# Stepwise replacements in a nanobody designed against a Paenibacillus WYL domain-containing protein

Target, a WYL domain-containing protein from Paenibacillus (possibly one domain of it): MPSLQSNLSKYIGMAVVIIYQDRNDRITKRQILIQSVTPTHVRATCLESGGPRLFKLHNILAHEPVIRNAG

Starting nanobody (VHH), numbered sequentially along the chain: EVQLVESGGGLVQAGGSLRLSCAASGSDLGGGVNRWYRQAPGKQRELVASIGAYGDLYYVDSVKGRFTISRDNAENTLYLQMNSLKPEDTAVYYCWDFTTSGGPRHYWGQGTQVTVSS

Co-folded model of the target and the binder:
Amino acid sequence: MPSLQSNLSKYIGMAVVIIYQDRNDRITKRQILIQSVTPTHVRATCLESGGPRLFKLHNILAHEPVIRNAG
Amino acid sequence: EVQLVESGGGLVQAGGSLRLSCAASGSDLGGGVNRWYRQAPGKQRELVASIGAYGDLYYVDSVKGRFTISRDNAENTLYLQMNSLKPEDTAVYYCWDFTTSGGPRHYWGQGTQVTVSS
Repeated sequence: MPSLQSNLSKYIGMAVVIIYQDRNDRITKRQILIQSVTPTHVRATCLESGGPRLFKLHNILAHEPVIRNAG
Repeated sequence: EVQLVESGGGLVQAGGSLRLSCAASGSDLGGGVNRWYRQAPGKQRELVASIGAYGDLYYVDSVKGRFTISRDNAENTLYLQMNSLKPEDTAVYYCWDFTTSGGPRHYWGQGTQVTVSS
């Protein structure tokens, strides 16, 4: 059965763009490098800020893999 | 124009049940993220339950086992079944819709009052 966890797990080790709702109810677009996915969280590096971050799975509103810009 | 219209609120005794509905127009709820939030007097608005694009469910700990979020794509309606209601569930309940159609956007309903008497 497809789930957000199973779909994001396909991109472990890869860059993904997410739309994320943070603790201040701010909705932001972020580019992340996914390290691991659990039923409740995604561990990733935020590519804009450069730091490791733990994202709550239920706050990831949308995701799309980064399209390669070189062939 | 997107409109979200909540209904089903009211006054109920502790231990009782209510079913909230949120009828959506101008946005298809299926494939998006939909949530119920609530705001009690003098408190910040808080997430209650969420249903994601894949149907993944989330509930805040205080409502787990008592509340059920669901979505009917054919009727374009979000539901919150609230069982075993407690006075602390008293709040205005808001429907919320997030969609990526035409770019990422989100919308709030006007709210429906739920009052649980002891």

All structures, and all judgments of whether binding rises, falls or holds, are computed rather than measured.

## 1. Y54R+P104L

The binder's Y54, in CDR2, rests against target S3, L4, N7 and H63, while P104, in CDR3, only grazes target I19. With Y54R+P104L installed, the binder is predicted to be far inferior to the starting design. No reliable complex emerges. Arginine may be a poor substitute for a flat ring spanning four residues, although P104L also relaxes a backbone constraint and could contribute.

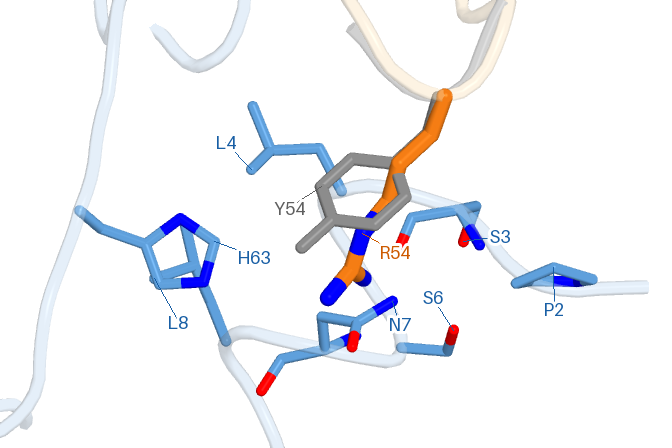
Y54R, overlaid on the earlier pose near target S3, L4, N7 and H63, with the old side chain gray, the new one orange and target residues blue. Only one of the repeated predictions is pictured each time, with dashes for its possible hydrogen bonds; a bond that most other predictions lack is treated as absent in the text.

## 2. D28T+R35K

In the binder's CDR1, D28 makes no stable target contact, whereas R35 hydrogen-bonds to target Q21, N59 and the backbone of H58. The variant's affinity is estimated to be higher than that of the starting design, and both replacements are carried forward in the best design so far.

K35 keeps all three partners, and T28 stays clear of the target. Lysine's compact ammonium group may fit this polar cluster more comfortably, but the contacts do not show which replacement helps.

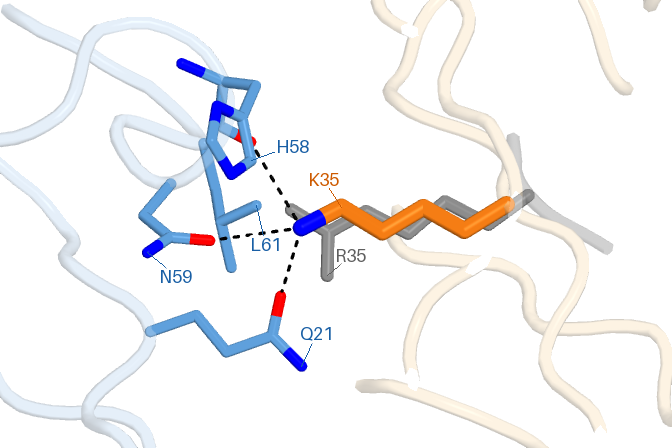
R35K beside target Q21, H58, N59 and L61.

## 3. Y54F+F98L

Binder Y54 covers target S3, L4, N7 and H63, and F98, in CDR3, lies on target I19 and L61. For this variant, the predicted strength of binding shrinks sharply, and the binder cannot be placed with confidence. Both replacements remove material: a hydroxyl at 54 and an aromatic face at 98. Leucine may cover the hydrophobic strand residues poorly, but the two effects cannot be separated.

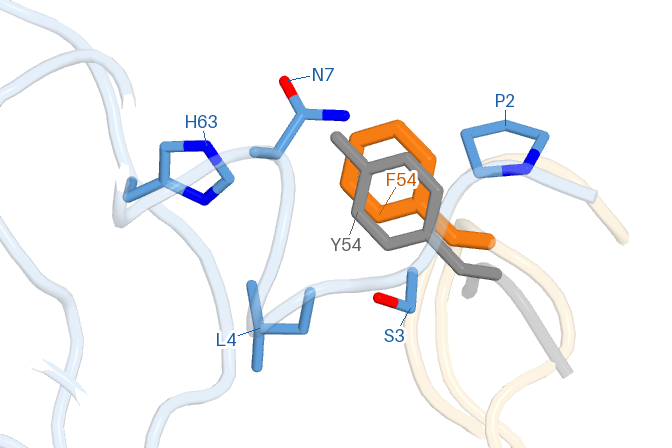
Y54F beside target S3, L4, N7 and H63.

## 4. L29F+K35R

The binder's CDR1 residue L29 has no persistent target contact, and K35 bonds to target Q21, N59 and the H58 backbone. With L29F+K35R installed, the model predicts a binder inferior to the best design so far.

F29 gains no contact. R35 misses target N59, and binder W96 loses its packing on target Q21. This is consistent with a preference for lysine, although arginine does reach N59 in the starting design and L29F may share responsibility.

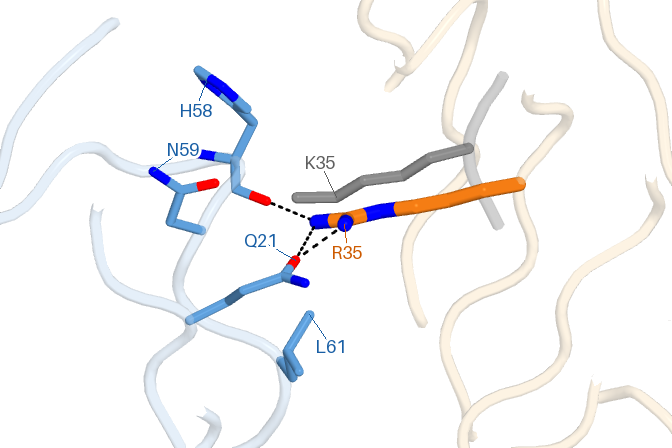
K35R beside target Q21, H58, N59 and L61.

## 5. F98I+P104R

In the binder's CDR3, F98 contacts target I19 and L61, and P104 now sits against I19. The variant's affinity is estimated to be much lower than that of the best design so far. I98 touches only target I27, while R104 lies along I19 and I27. The likely costs are poorer coverage of L61 and a charged side chain placed on a hydrophobic surface.

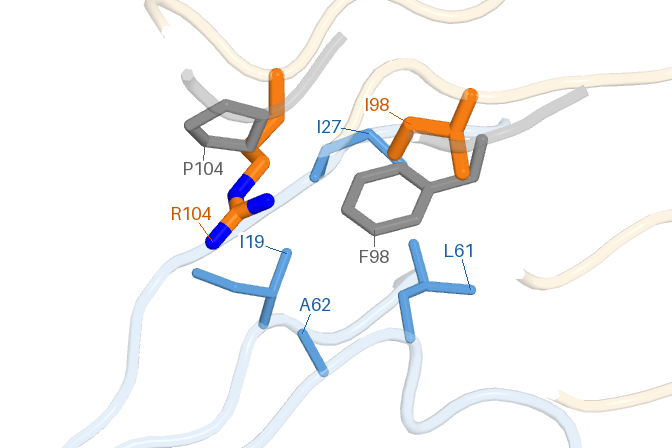
F98I+P104R with target I19, I27, L61 and A62.

## 6. D56T+P104W

Binder D56, in CDR2, touches target S3 and L4 and hydrogen-bonds to the L4 backbone, while P104 meets target I19. For this variant, the computed strength of binding falls steeply.

T56 retains the hydrogen bond but not the packing, and binder Y54 loses target H63. W104 reaches target I19 and K29. Aspartate often suits the exposed backbone NH groups at the start of a helix, where L4 lies, so threonine may anchor CDR2 less well. The bulky tryptophan could also be at fault.

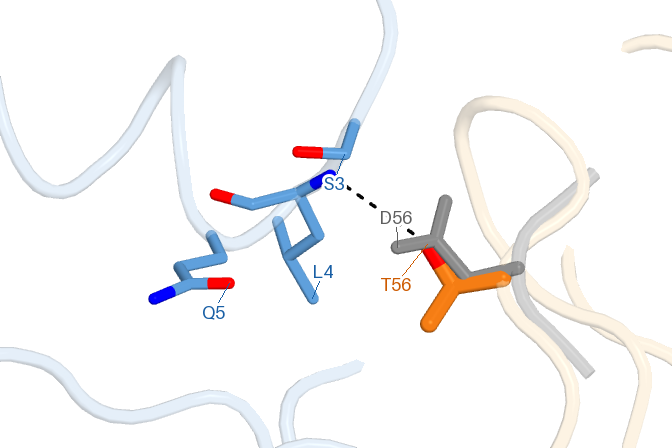
D56T beside target S3, L4 and Q5.

## 7. Y54V+F98L

The binder's Y54 ring meets target S3, L4, N7 and H63, and its F98 ring meets I19 and L61. With Y54V+F98L installed, the binder is expected to be greatly inferior to the best design so far. The model finds no dependable binding arrangement. Smaller aliphatic side chains probably leave both patches underfilled, and the F98L shared with step 3 prevents a separate verdict on valine.

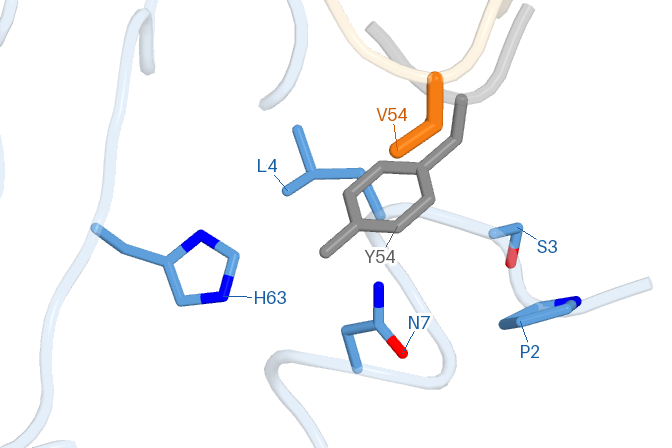
Y54V beside target S3, L4, N7 and H63.

## 8. D56Y+F98Y

Binder D56 engages target S3 and L4, including the L4 backbone, and F98 covers target I19 and L61. The variant's affinity is estimated to be lower than that of the best design so far.

Y56 contacts target L4, L57 and H58 and bonds to the backbone of P39 instead of L4. Y98 adds target I27, and binder H106 and W108 both gain hydrogen bonds to target D25, with H106 also packing there. These additions may fail to repay the lost bond to L4 or the cost of a hydroxyl near hydrophobic residues.

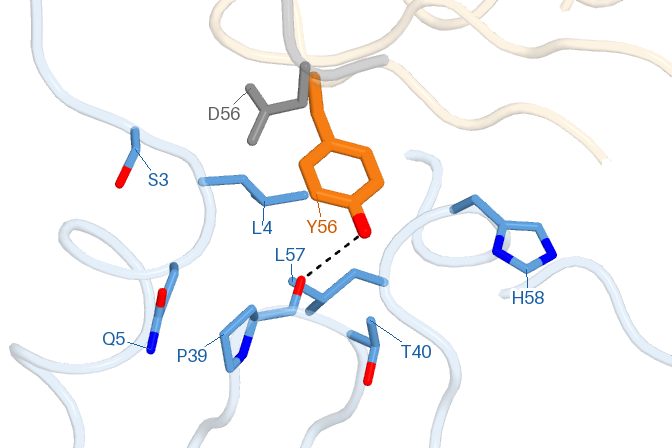
D56Y with target S3, L4, P39, L57 and H58.

## 9. Y54W+Y58D

In the binder's CDR2, Y54 lies on target S3, L4, N7 and H63, and Y58 lies on target H58. For this variant, the modelled strength of binding shrinks greatly.

W54 and D58 keep the same neighbours, but binder K35 loses its bonds to target N59 and the H58 backbone. The new carboxylate might draw the lysine away, or the larger ring at 54 might shift the binder.

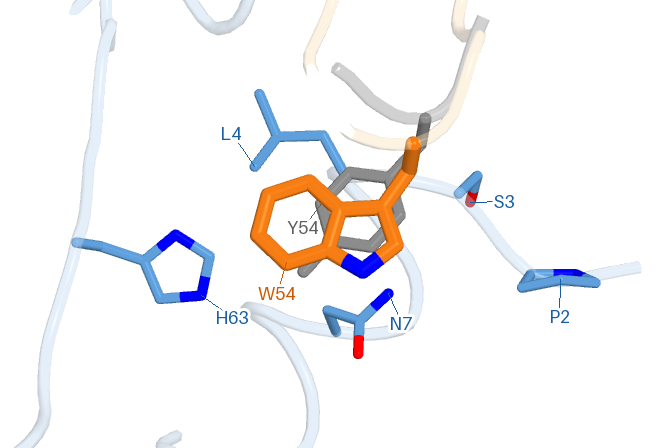
Y54W beside target S3, L4, N7 and H63.

## 10. Y58M+F98Y

Binder Y58 rests on target H58, and F98 on target I19 and L61. With Y58M+F98Y installed, a binder inferior to the best design so far is predicted. Both new residues keep these contacts, and binder W108 gains one with target D25, so the contacts do not explain the decline. Flexible methionine may support the histidine less well than a ring, or F98Y may carry a cost here and in step 8.

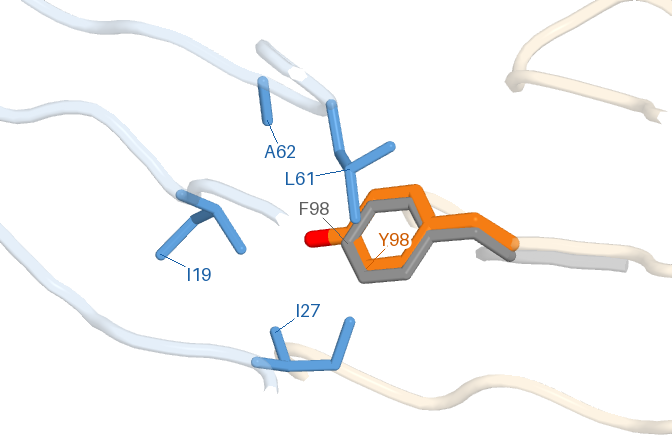
F98Y beside target I19, I27, L61 and A62.

## 11. K35Y+Y54K

The binder's K35 bonds to target Q21, N59 and the H58 backbone, while Y54 spans target S3, L4, N7 and H63. The variant's affinity is estimated to be far below that of the best design so far, and its position on the target is uncertain. A rigid tyrosine is unlikely to serve three hydrogen-bond partners as an ammonium group can, and lysine at 54 lacks a broad packing surface.

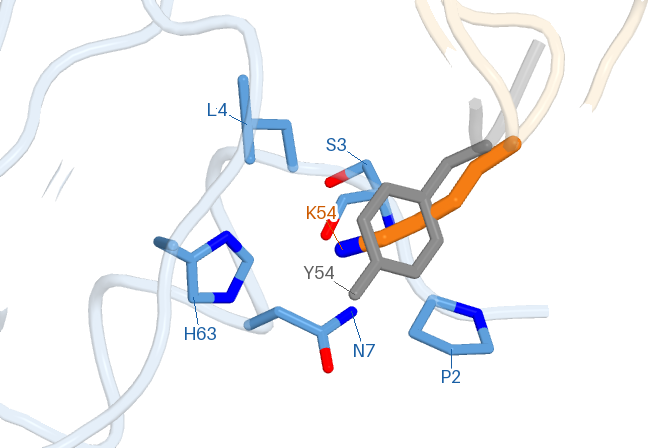
Y54K, overlaid on the earlier pose near target S3, L4, N7 and H63.

## 12. V33T+Y58V

Binder V33, in CDR1, contacts target L61, and Y58 contacts target H58. For this variant, the predicted strength of binding drops markedly. T33 and V58 retain those partners, leaving no lost contact to account for the result. Plausibly, threonine puts a hydroxyl against a leucine, while valine offers the histidine less surface than tyrosine does.

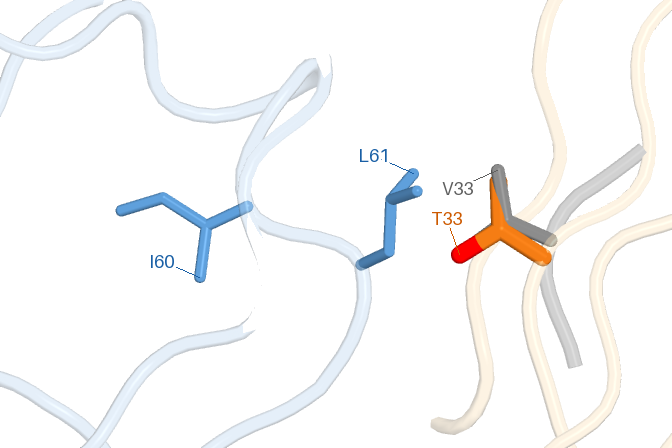
V33T beside target I60 and L61.

## 13. L57I+R105S

Neither binder L57, in CDR2, nor R105, in CDR3, is in regular contact with the target. With L57I+R105S installed, the binder is predicted to be roughly equivalent to the best design so far, and the replacements are not kept. I57 and S105 also stay off the target, which probably explains why they are tolerated despite lying next to interface residues in the sequence.

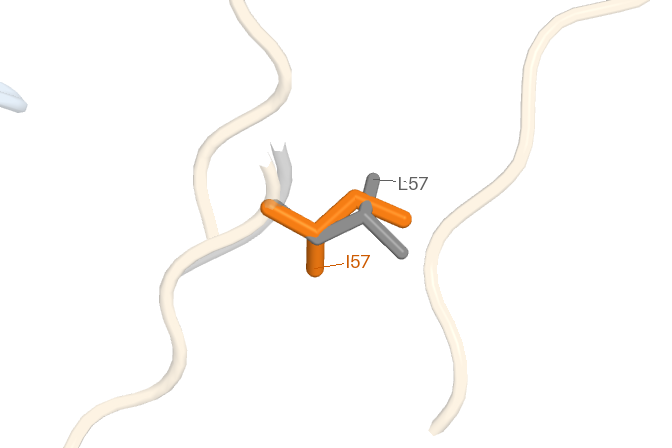
L57I, with no target residue close enough to be drawn.

## 14. K35S+D56S

Binder K35 hydrogen-bonds to target Q21, N59 and the H58 backbone, and D56 touches target S3 and L4 and bonds to the L4 backbone. The variant's affinity is estimated to be much lower than that of the best design so far. No convincing complex forms in the model. Serine is polar but short and uncharged, so it probably cannot reproduce the reach of lysine or the anchoring of aspartate.

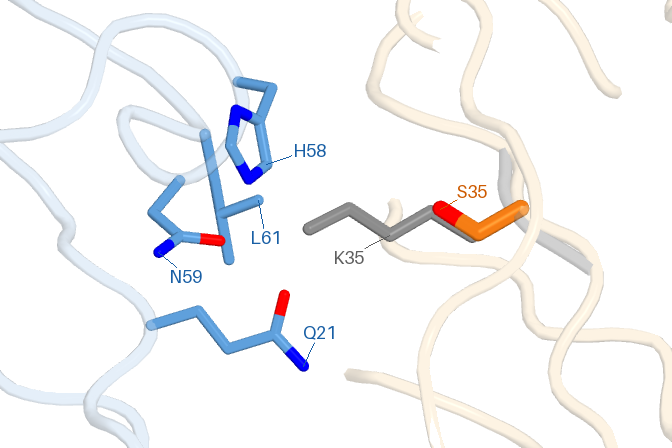
K35S, overlaid on the earlier pose near target Q21, H58, N59 and L61.

## 15. D56F+T100A

Binder D56 sits against target S3 and L4 with a bond to the L4 backbone, while T100, in CDR3, just brushes target A62. For this variant, the computed strength of binding shrinks substantially.

F56 touches target L4, L57 and H58 without a hydrogen bond, A100 has no lasting contact, and binder Y54 loses target H63. The missing backbone bond is a plausible cause. Tyrosine at 56 forms a substitute bond in step 8 and fares less poorly, though with a different accompanying replacement.

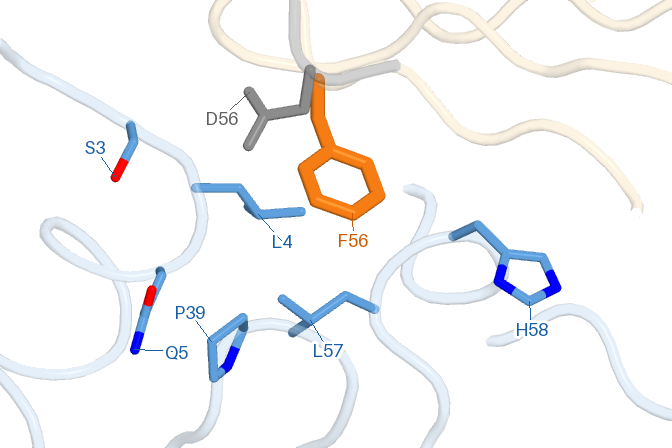
D56F with target S3, L4, P39, L57 and H58.

## 16. V33A+S50I

Binder V33 meets target L61, and S50, in CDR2, makes only marginal contact with target H58. With V33A+S50I installed, the binder is expected to be far inferior to the best design so far. Its placement becomes unreliable. Alanine may leave a gap beside L61, while the branched isoleucine may crowd H58.

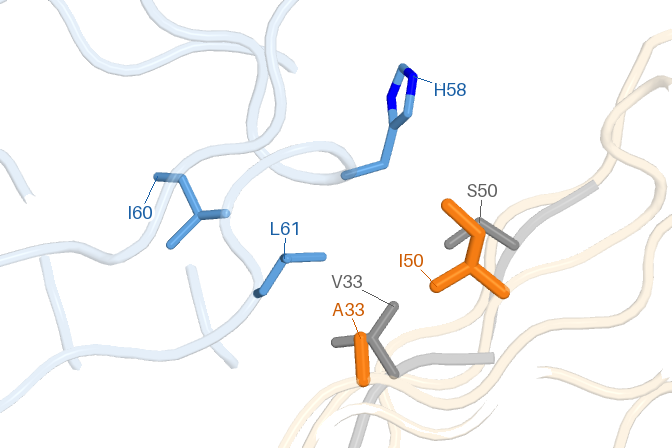
V33A+S50I with target H58, I60 and L61.

## 17. D56I+F98L

The binder's D56 contacts target S3 and L4 and bonds to the L4 backbone, and F98 covers target I19 and L61. The variant's affinity is estimated to be far lower than that of the best design so far, with no trustworthy pose. Isoleucine's side chain cannot accept a hydrogen bond. F98L also recurs from steps 3 and 7, where the complex is similarly uncertain, which suggests that this site needs a ring.

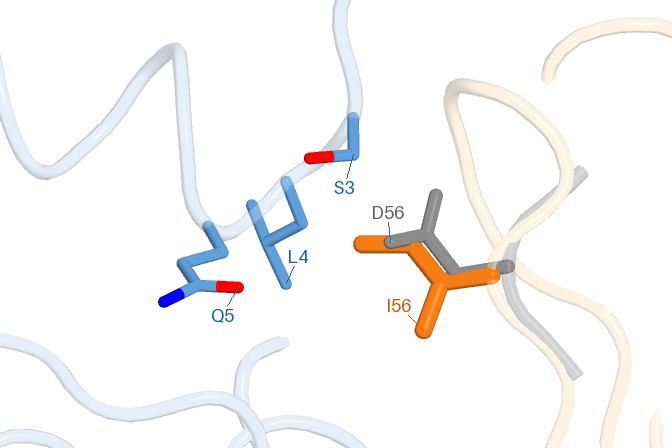
D56I, overlaid on the earlier pose near target S3, L4 and Q5.

## 18. T100I+H106F

In the binder's CDR3, T100 skims target A62, and H106 rests on target I27. For this variant, the predicted strength of binding grows, and both replacements are carried forward in the best design so far.

I100 still only skims A62, while F106 contacts target D25 as well as I27. Binder F98 now extends to target I27 and A62. A less polar ring at 106 may complete the hydrophobic cluster around I27, though a contribution from I100 cannot be excluded.

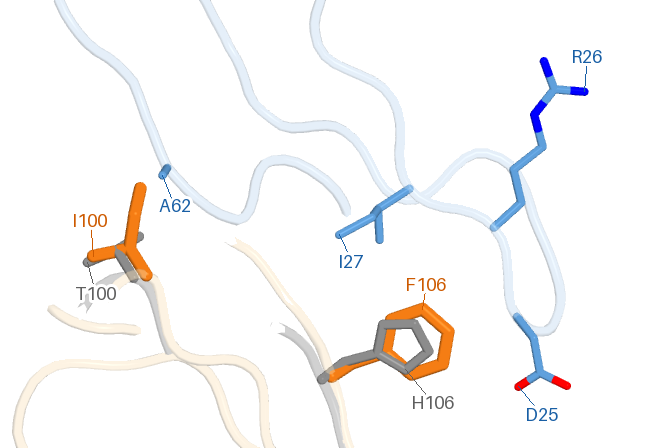
T100I+H106F with target D25, R26, I27 and A62.

## 19. Y58T+F98W

Binder Y58 lies against target H58, and F98 spans target I19, I27, L61 and A62. With Y58T+F98W installed, the model predicts a binder much inferior to the best design so far. T58 and W98 keep their partners, but binder P104 loses target I19. The larger indole may displace the neighbouring proline, and threonine, like the other nonaromatic residues tried at 58, may support H58 poorly.

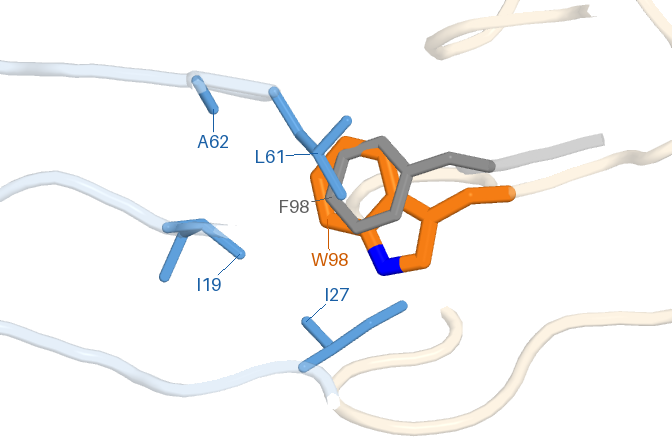
F98W beside target I19, I27, L61 and A62.

## The final design and what the target favors

The best design overall comes from step 18 and carries D28T+R35K+T100I+H106F. It is predicted to bind far better than the starting nanobody, with a confidently modelled interface.

Final sequence: EVQLVESGGGLVQAGGSLRLSCAASGSTLGGGVNKWYRQAPGKQRELVASIGAYGDLYYVDSVKGRFTISRDNAENTLYLQMNSLKPEDTAVYYCWDFTISGGPRFYWGQGTQVTVSS

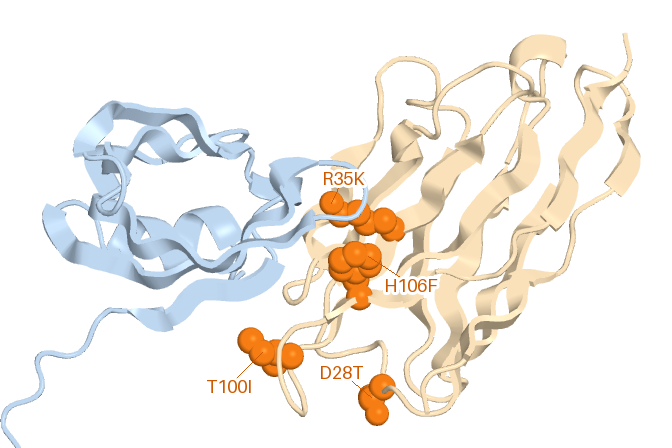
The whole final complex, with the target pale blue, the binder pale orange and side chains that differ from the start as orange spheres.

Because every step pairs two replacements, preferences at single positions remain inferences. On the target's strands, the predictions favor closely fitted hydrophobic side chains: binder V33 and W96 against L61, P104 against I19, F106 against I27, and F98 across I19, I27, L61 and A62. Phenylalanine appears best sized at 98, where every aliphatic or larger aromatic alternative tried accompanies weaker predicted binding.

At the target's polar sites, the predictions favor binder K35 bonding to Q21, N59 and the H58 backbone, and D56 bonding to the L4 backbone. Framework residues Y37 and W108 add bonds to target Q21 and D25, respectively. Tyrosine is favored at binder position 54, across target S3, L4, N7 and H63, and at 58, against target H58.

The predictions disfavor shrinking these rings, placing polar or charged groups on the hydrophobic patch, and trading the hydrogen bonds of K35 or D56 for bulk. The modelled gains come from modest replacements that preserve these anchors.